# A nanobody against a DUF433 domain-containing protein from Thermoproteota

Target: MPVVKTPGVLGGSARIEGTRIAVWMIVSLIRSGWTVEQILEEYPGLTREQVEEALAYYEEHRDEVDGEIERADELWEIGKRHSEADLRAREAEEALRRALREAG

Starting nanobody (both chains are numbered sequentially): DVQLVESGGGLVQPGGSLRLSCAYSGSYYYILLADWYRQAPGKERELVAGIESIGEDYADSTNYADSVKGRFTISRDSAKNTVYLQMNSLKPEDTAVYYCNALGGGRRSIGIYWGQGTQVTVSS

Computed backbone of the complex, before any changes:
């Protein structure tokens, strides 16, 4: 039983049993250009068979997993806007400090 | 793009406490989840605790390995970009290198990130 759902673990997302690696994470990494070999290198103890079973799960449950990826993408867009706003705020603060130093 | 730096490890007597920190830095947009793992000599790296903020309308949720439930607490301070592992009632079997792990979005794509580890030694 290599793919399981547990309430309270990864929001109930389908995941590789015994891990905190969701099917949607595997799909997202592969879409981003990761190979299975690269994924296996980053998660000690993860096997190729487990990754292949996660991908097989995706083939049978595309709408579910794609919806989870869309949710994650929304979180990234929120984080991107926050990060860009923080950078602009720091640049403005630094400019003010520079102006005060020159006046003083 | 994301860098993880653990700190707070050290030597402690059985029954003592330590607080580990994992600070995130570098270019990133969002950290989706953060986990603590540990690896004792001669053993495989194992999950200790995880914290996540995934999905609609829920607060951070936490998960723990059975061996640490009730003794360890994972928490997040998003203002400091830091995840903590409070370790109480430490036992010799908690001796290990502790690693933080994150899944998040960097400038180019989703990524998996690991810290370099911090040693925790529980010895009488």
């Amino acid at each position: 039983m290599p793919v399981v759902k547990t309430p309270g673990v990864l929001g109930g997302s389908a995941r590789i049993e015994g891990t905190r690696i969701a099917v949607w994470m595997i799909v997202s990494l592969i879409r981003s250009g990761w190979t299975v070999e690269q994924i296996l290198e980053e998660y000690p103890g993860l096997t190729r068979e487990q990754v292949e079973e996660a991908l097989a799960y995706y083939e049978e449950h595309r709408d579910e997993v794609d919806g989870e990826i869309e949710r994650a993408d929304e979180l990234w867009e929120i984080g991107k806007r926050h990060s860009e706003a923080d950078l602009r705020a720091r640049e403005a603060e630094e400019a003010l400090r520079r102006a005060l130093r020159e006046a003083g | 793009d994301v860098q993880l730096v653990e700190s707070g490890g050290g030597l402690v007597q059985p029954g003592g406490s330590l607080r580990l920190s994992c600070a995130y830095s570098g270019s990133y947009y969002y950290i989706l989840l953060a986990d603590w793992y540990r690896q004792a000599p001669g053993k495989e790296r194992e999950l200790v605790a995880g914290i996540e903020s995934i999905g609609e309308d829920y607060a951070d949720s936490t998960n723990y390995a059975d061996s640490v439930k009730g003794r360890f607490t994972i928490s997040r301070d998003s203002a400091k970009n830091t995840v903590y592992l409070q370790m109480n009632s430490l036992k010799p079997e908690d001796t290990a290198v502790y690693y933080c792990n994150a899944l998040g979005g960097g400038r180019r794509s989703i990524g998996i990130y690991w810290g370099q580890g911090t040693q925790v030694t529980v010895s009488s």

All structures here are computer models, and every effect on binding is predicted from them rather than measured.

## L33→R/G55→T/I112→M

Does L33→R/G55→T/I112→M deserve priority when choosing binders to make? No, predicted binding falls sharply. In the parent sequence, L33 in CDR1 rests against target M25, G55 in CDR2 grazes target R71, and I112 in CDR3 nestles among target L29, W34, E42 and Y43. The new design cannot be placed reliably. A charge beside methionine may be costly, but the three replacements cannot be separated.

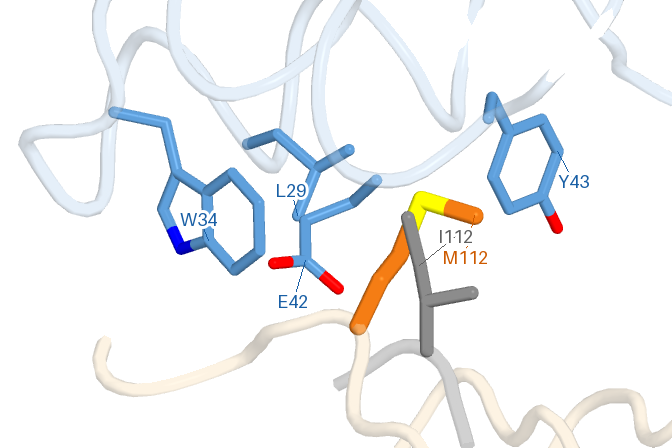
I112→M beside target L29, W34, E42 and Y43, with the old side chain gray, the new one orange and target residues blue. Here and below, any dashes link polar atoms that lie close in one sampled model; some don't hold up in repeat predictions, and the text doesn't count them.

## L32→F/L33→F/E56→D

How would binding shift with L32→F/L33→F/E56→D? It would likely weaken. Binder F32 keeps leucine's contacts with target W24, L75 and W76 and adds A72, while F33 still meets target M25. D56 gives up a faint contact with target R71. The interface looks largely preserved, so the contacts do not explain the decline.

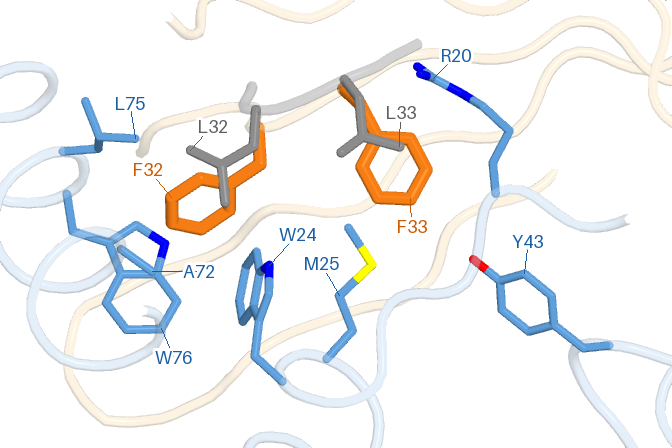
L32→F/L33→F near target W24, M25, A72, L75 and W76.

## S53→D/I54→N/G55→R

Weaker or stronger: the binder with S53→D/I54→N/G55→R? Neither, by prediction, so the parent sequence stays. In CDR2, N54 loses isoleucine's contacts with target L10 and W24, and D53 makes no lasting contact. R55 reaches target L75 and forms a salt bridge with E74, but also lies against the positive R71. Gains and losses may cancel.

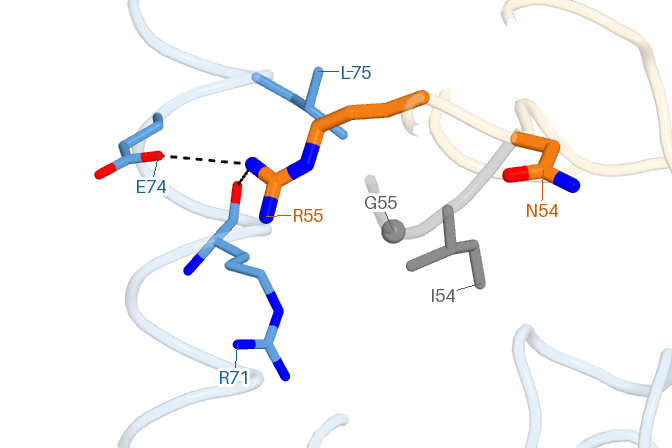
G55→R/I54→N with target R71, E74 and L75, the old binder overlaid on the new pose.

## L33→Y/I110→F

What would you expect L33→Y/I110→F to do to binding? Probably weaken it greatly. Binder L33 meets target M25, and I110 in CDR3 lies across target S28, L29 and W76. With aromatic rings at both positions, no dependable complex emerges. One or both rings may be too bulky for these helical surfaces.

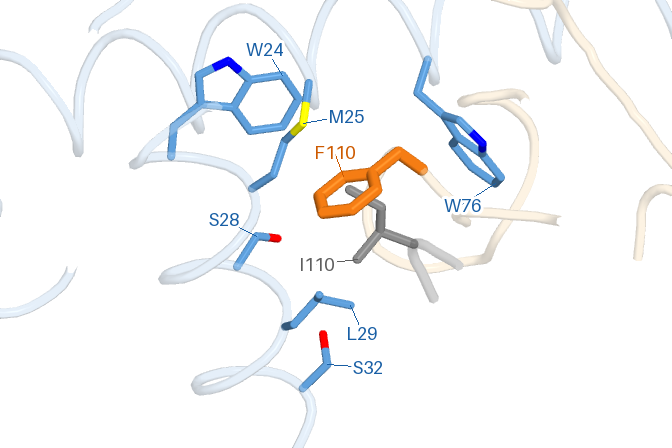
I110→F near target S28, L29 and W76.

## Y29→L/D35→N

Does Y29→L/D35→N damage binding? It does, severely, in the prediction. Binder Y29 only brushes target G79, K80 and S83, whereas D35 forms a salt bridge with target R20. The model finds no convincing arrangement for this design. Asparagine keeps aspartate's size but lacks its charge, making the lost bridge a plausible cause.

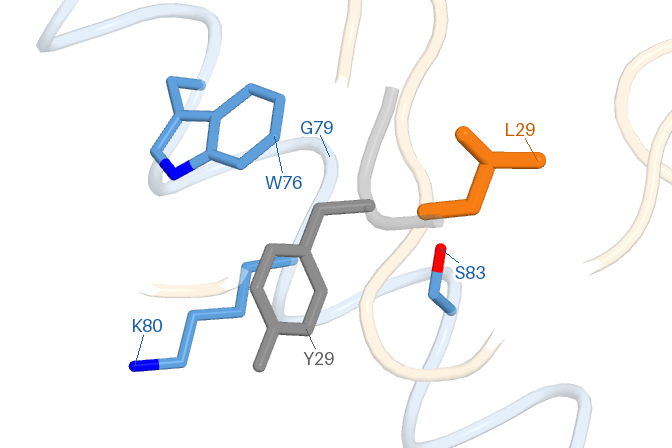
Y29→L beside target W76, G79, K80 and S83.

## Y30→F/G104→V/I112→P

What does Y30→F/G104→V/I112→P do? It erodes predicted binding. Binder F30 retains tyrosine's contacts with target L75, W76 and G79, while V104 loses glycine's slight touch on W76. P112 keeps target E42 and Y43 but no longer reaches L29 or W34. That lost hydrophobic cover may matter, as may stiffening CDR3 by adding proline and removing glycine.

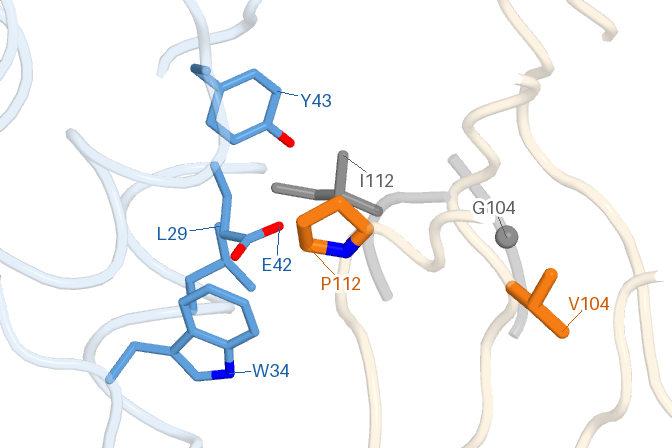
I112→P/G104→V with target L29, W34, E42 and Y43.

## E56→D

Should E56→D move up the queue? There is no particular reason, as predicted binding is about the same and the parent sequence stands. Binder E56 only skims target R71, and the shorter aspartate has no stable partner. This suggests that the phenylalanines were behind the decline with L32→F/L33→F/E56→D.

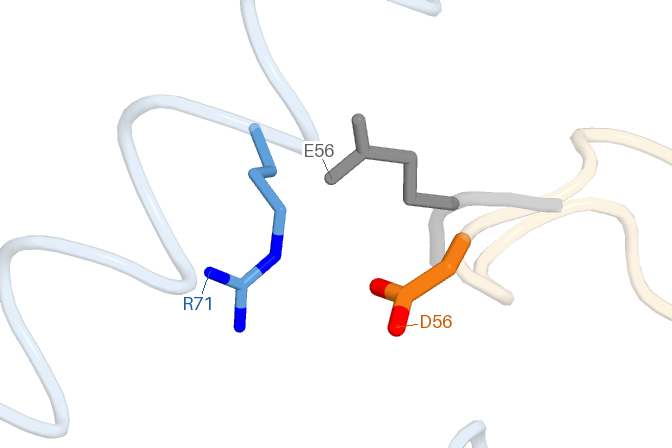
E56→D near target R71.

## L33→V/D35→Q

Which way would binding move with L33→V/D35→Q? It would likely weaken a great deal. Valine shortens the binder side chain facing target M25, and glutamine removes the charge paired with target R20. The complex can no longer be modelled with confidence. Neutralizing D35 again accompanies a large loss, though again with another replacement present.

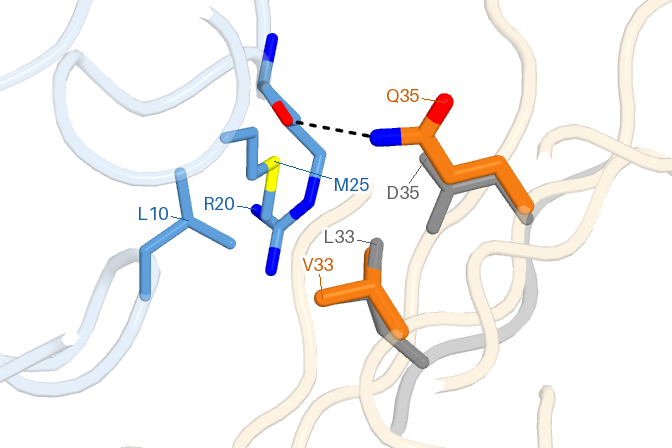
L33→V/D35→Q beside target L10, R20 and M25.

## N101→T/L103→S

Is the binder weaker or stronger with N101→T/L103→S? Weaker, the model predicts. In CDR3, N101 grazes target Y43 and L103 leans on target M25, and neither replacement keeps its contact. The binder shifts: its Y58 finds target I78, but its I110 leaves target S28 and W76, and its I112 leaves target W34. A hydrophobic residue at 103 may help seat the whole loop.

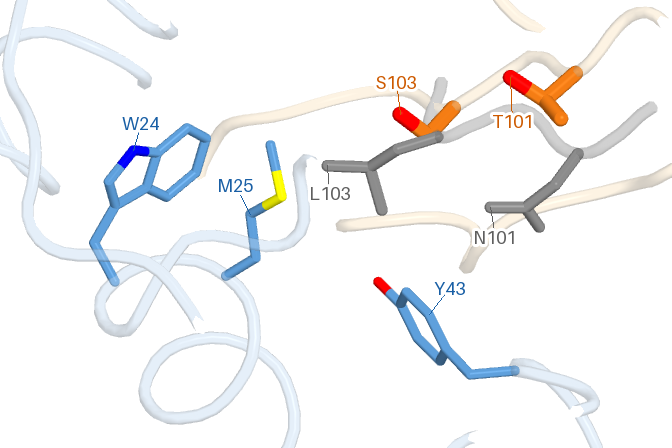
L103→S/N101→T near target W24, M25 and Y43.

## Y28→F/Y30→I/I112→V

What effect would you expect from Y28→F/Y30→I/I112→V? Probably stronger binding, and this design becomes the parent sequence. Binder F28 drops a marginal contact with target S83, and I30 holds target W76 and G79 without tyrosine's reach to L75. V112, smaller but still branched and hydrophobic, keeps target L29, W34, E42 and Y43. Meanwhile binder Y29 gains target W76, and binder L103 gains W24. Trimming may let these neighbors settle closer, although no single replacement can claim the gain.

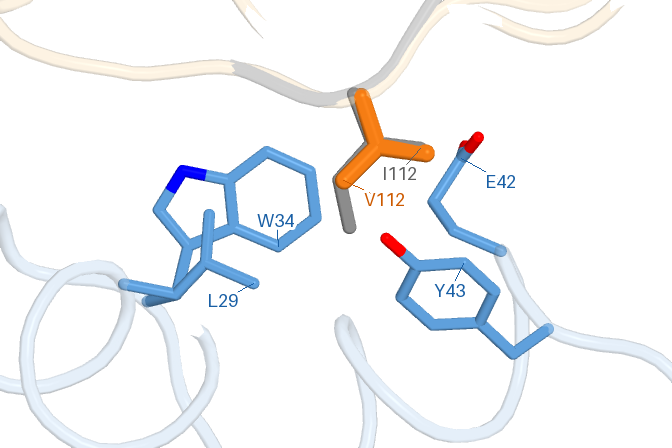
I112→V among target L29, W34, E42 and Y43.

## Y29→N/A34→D

Is Y29→N/A34→D harmful to binding? Yes, predicted binding suffers. Binder Y29 now spans target W76, G79 and K80, whereas asparagine reaches only K80. A34 sits at the edge of target R20, yet D34 forms no salt bridge there, and binder L103 loses target W24. The design seems to surrender aromatic packing for a charge without a partner.

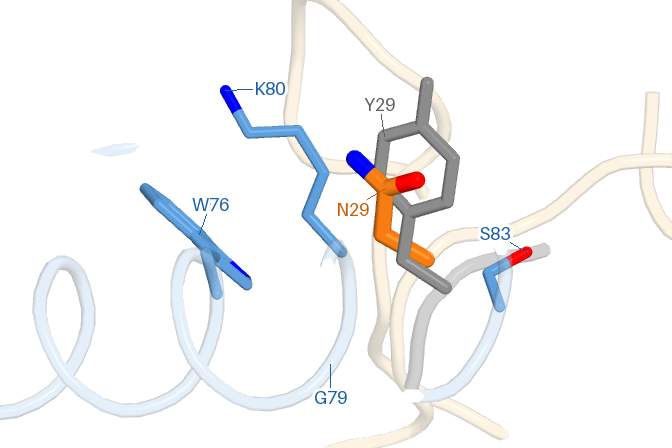
Y29→N beside target W76, G79, K80 and S83.

## S109→D/V112→A

Briefly, how does S109→D/V112→A change binding? It cuts predicted binding deeply. Binder S109 lies at the fringe of target S32 and W76, while V112 fills the patch around target L29, W34, E42 and Y43. The design yields no trustworthy pose. Alanine may be too small for that patch, though the new charge at 109 could also contribute.

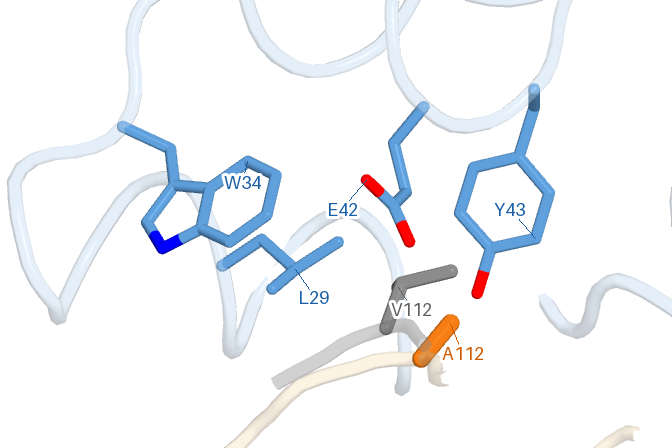
V112→A with target L29, W34, E42 and Y43.

## L32→I/L103→K/G111→S

Would you put L32→I/L103→K/G111→S first for making? No, computed binding drops steeply. Binder L32 touches target W24 and L75, L103 touches W24 and M25, and G111 just skirts target L29 and W34. The new contacts are unknown because the binder's placement is uncertain. Lysine would bring charge to a hydrophobic surface, one possible explanation among the three replacements.

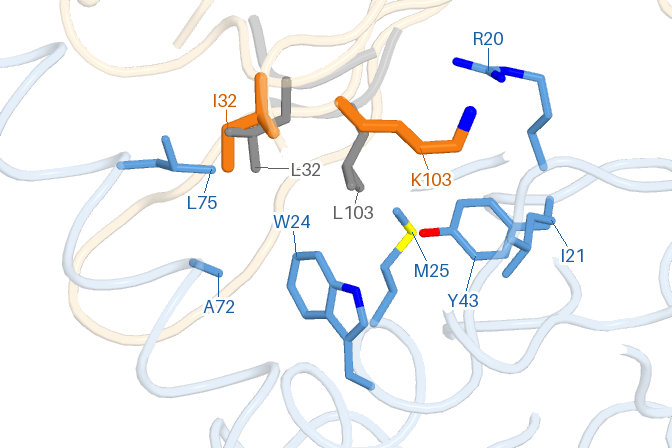
L103→K/L32→I near target W24, M25 and L75.

## L103→F

How would binding respond to L103→F? It would probably strengthen, and the replacement joins the parent sequence. Binder F103 keeps target W24 and M25 and extends to L29. Binder L33 also gains target L10, although I110 releases target S28 and W76. Here the credit belongs to one replacement, and the likely reason is that a broad ring covers this hydrophobic helix face more fully.

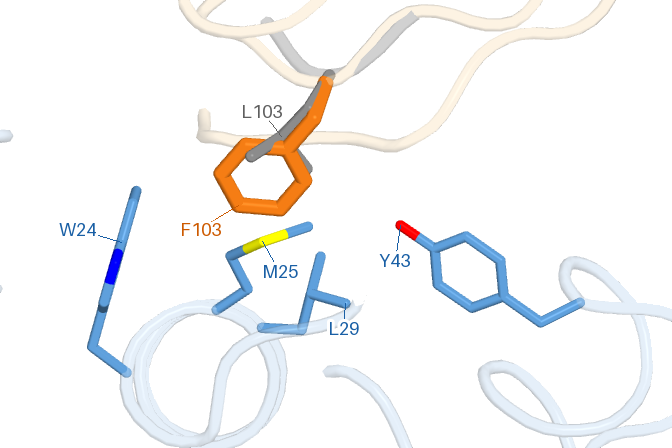
L103→F against target W24, M25, L29 and Y43.

## F103→S/G106→N/S109→N

Weaker or stronger with F103→S/G106→N/S109→N? Much weaker, by prediction, with no credible binding arrangement. Serine removes the binder's ring from target W24, M25 and L29. Binder G106, whose backbone hydrogen-bonds to target W76, and S109, which grazes W76, both become larger. The loss fits a hydrophobic preference at 103, but an altered loop shape may add to it.

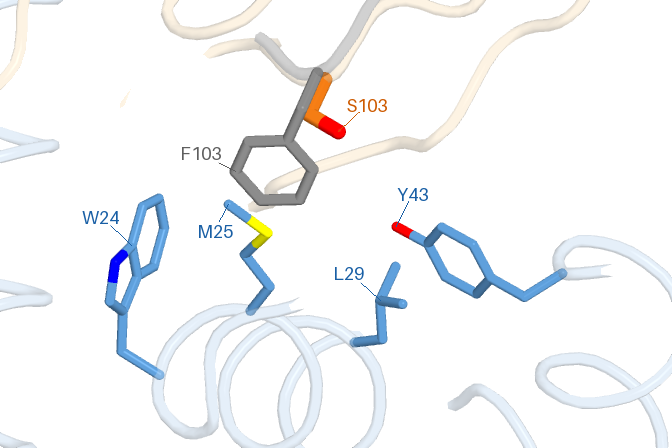
F103→S near target W24, M25, L29 and Y43.

## E52→D/I110→M

What should we expect E52→D/I110→M to do? Probably strengthen binding, so both replacements enter the parent sequence. Like glutamate, binder D52 forms a salt bridge with target R20, touches L10 and hydrogen-bonds to its backbone. Binder I110 had only glancing contacts with target L29, S32 and W34, whereas flexible M110 settles against A72 and W76. The backbone of binder I51 gains a hydrogen bond to target R20, while binder I30 loses a contact with target L75. The shorter acid may draw CDR2 closer, and methionine may fit better, but their shares are unknown.

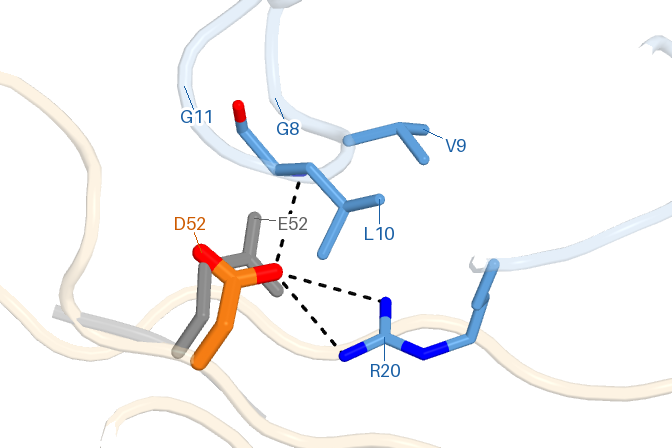
E52→D beside target G8, V9, L10, G11 and R20.

## I31→V

Does I31→V hurt binding? No, predicted binding is stable, and the parent sequence is retained. Neither side chain at this CDR1 position engages the target consistently. Binder L33 loses its contact with target L10, apparently at little cost.

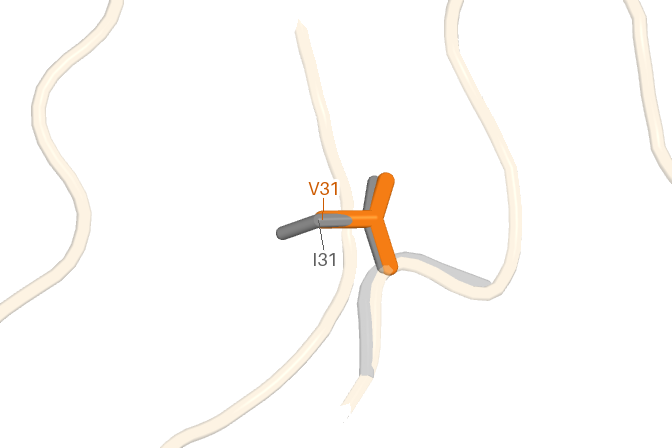
I31→V, with no target residue close enough to draw.

## G50→D/I54→G/N101→V

In short, what comes of G50→D/I54→G/N101→V? Predicted binding erodes badly. Binder D50 adds a salt bridge to target R20, but G54 loses isoleucine's contact with target L10 and its backbone hydrogen bond to R71. V101 no longer grazes target Y43.

The binder's M110 gains backbone hydrogen bonds to target S32 and W34, yet its L32 leaves target W24, and its I51 and D52 lose their hydrogen bonds to target R20 and L10, respectively. An extra salt bridge seemingly cannot repay the disturbance around CDR2.

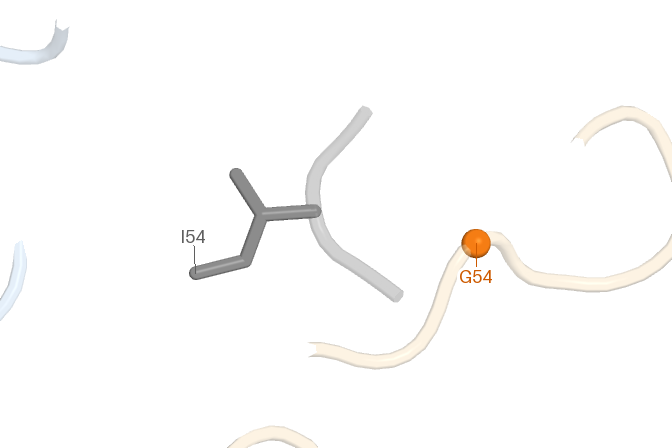
I54→G, with the old binder overlaid on the new pose and no target residue near enough to draw.

## G55→L/Y58→G

Is G55→L/Y58→G worth prioritizing? Not particularly, since predicted binding hardly changes, and neither replacement is kept. Binder L55 trades glycine's backbone hydrogen bond to target R71 for contact with G11. G58 abandons tyrosine's contacts with target R71 and L75. Either this edge of CDR2 contributes little, or the changes offset each other.

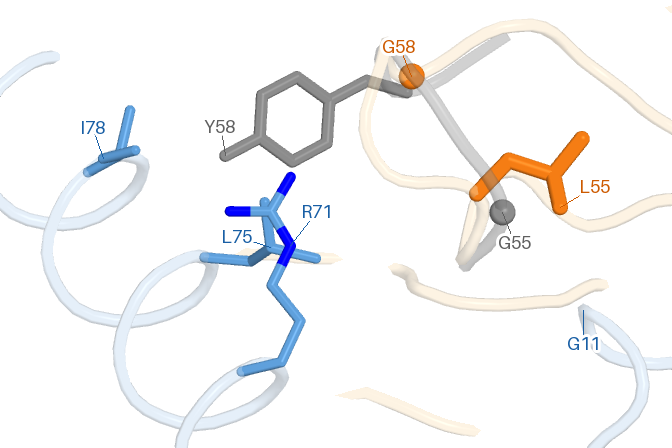
G55→L/Y58→G near target G11, R71, L75 and I78.

## What the target wants from a binder

The best design carries Y28→F/Y30→I/E52→D/L103→F/I110→M/I112→V. It has a confidently modelled interface and is predicted to bind far better than the starting nanobody.

Final sequence: DVQLVESGGGLVQPGGSLRLSCAYSGSFYIILLADWYRQAPGKERELVAGIDSIGEDYADSTNYADSVKGRFTISRDSAKNTVYLQMNSLKPEDTAVYYCNAFGGGRRSMGVYWGQGTQVTVSS

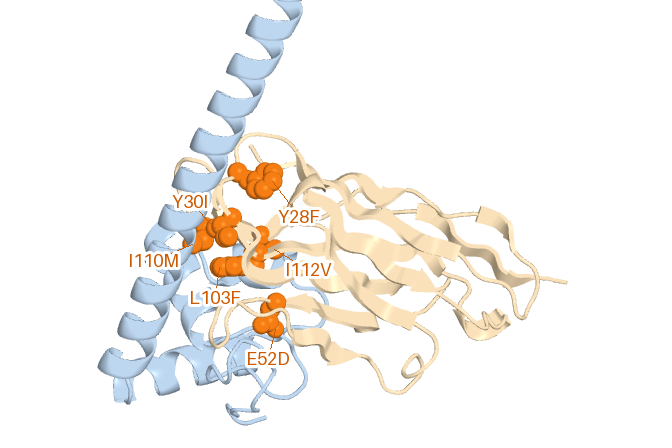
The final complex, with the target pale blue, the binder pale orange and side chains that differ from the start as orange spheres.

The predictions favor well-fitted hydrophobic side chains over the target's helices. The clearest case is phenylalanine at binder position 103, covering target W24, M25 and L29. They also favor a compact, branched valine at 112, against target L29, W34, E42 and Y43. Binder Y29, I30 and M110 gather around target W76, while binder L32 meets target W24 and L75, and binder L33 meets L10 and M25.

At target R20, the predictions favor acidic partners at binder positions 35 and 52. Hydrogen bonds surround this pairing, from binder I51 and N63 to target R20 and from binder D52 to the backbone of target L10. Farther along, binder W114 hydrogen-bonds to target E42. Binder positions 31 and 56 tolerate conservative replacements, and 55 also appears permissive.

The predictions argue against neutralizing binder D35, putting serine or lysine at 103, using alanine or proline at 112, or replacing Y29, L32 or L33. Each of those replacements came with others, so these cautions are less certain than the predicted benefit of F103.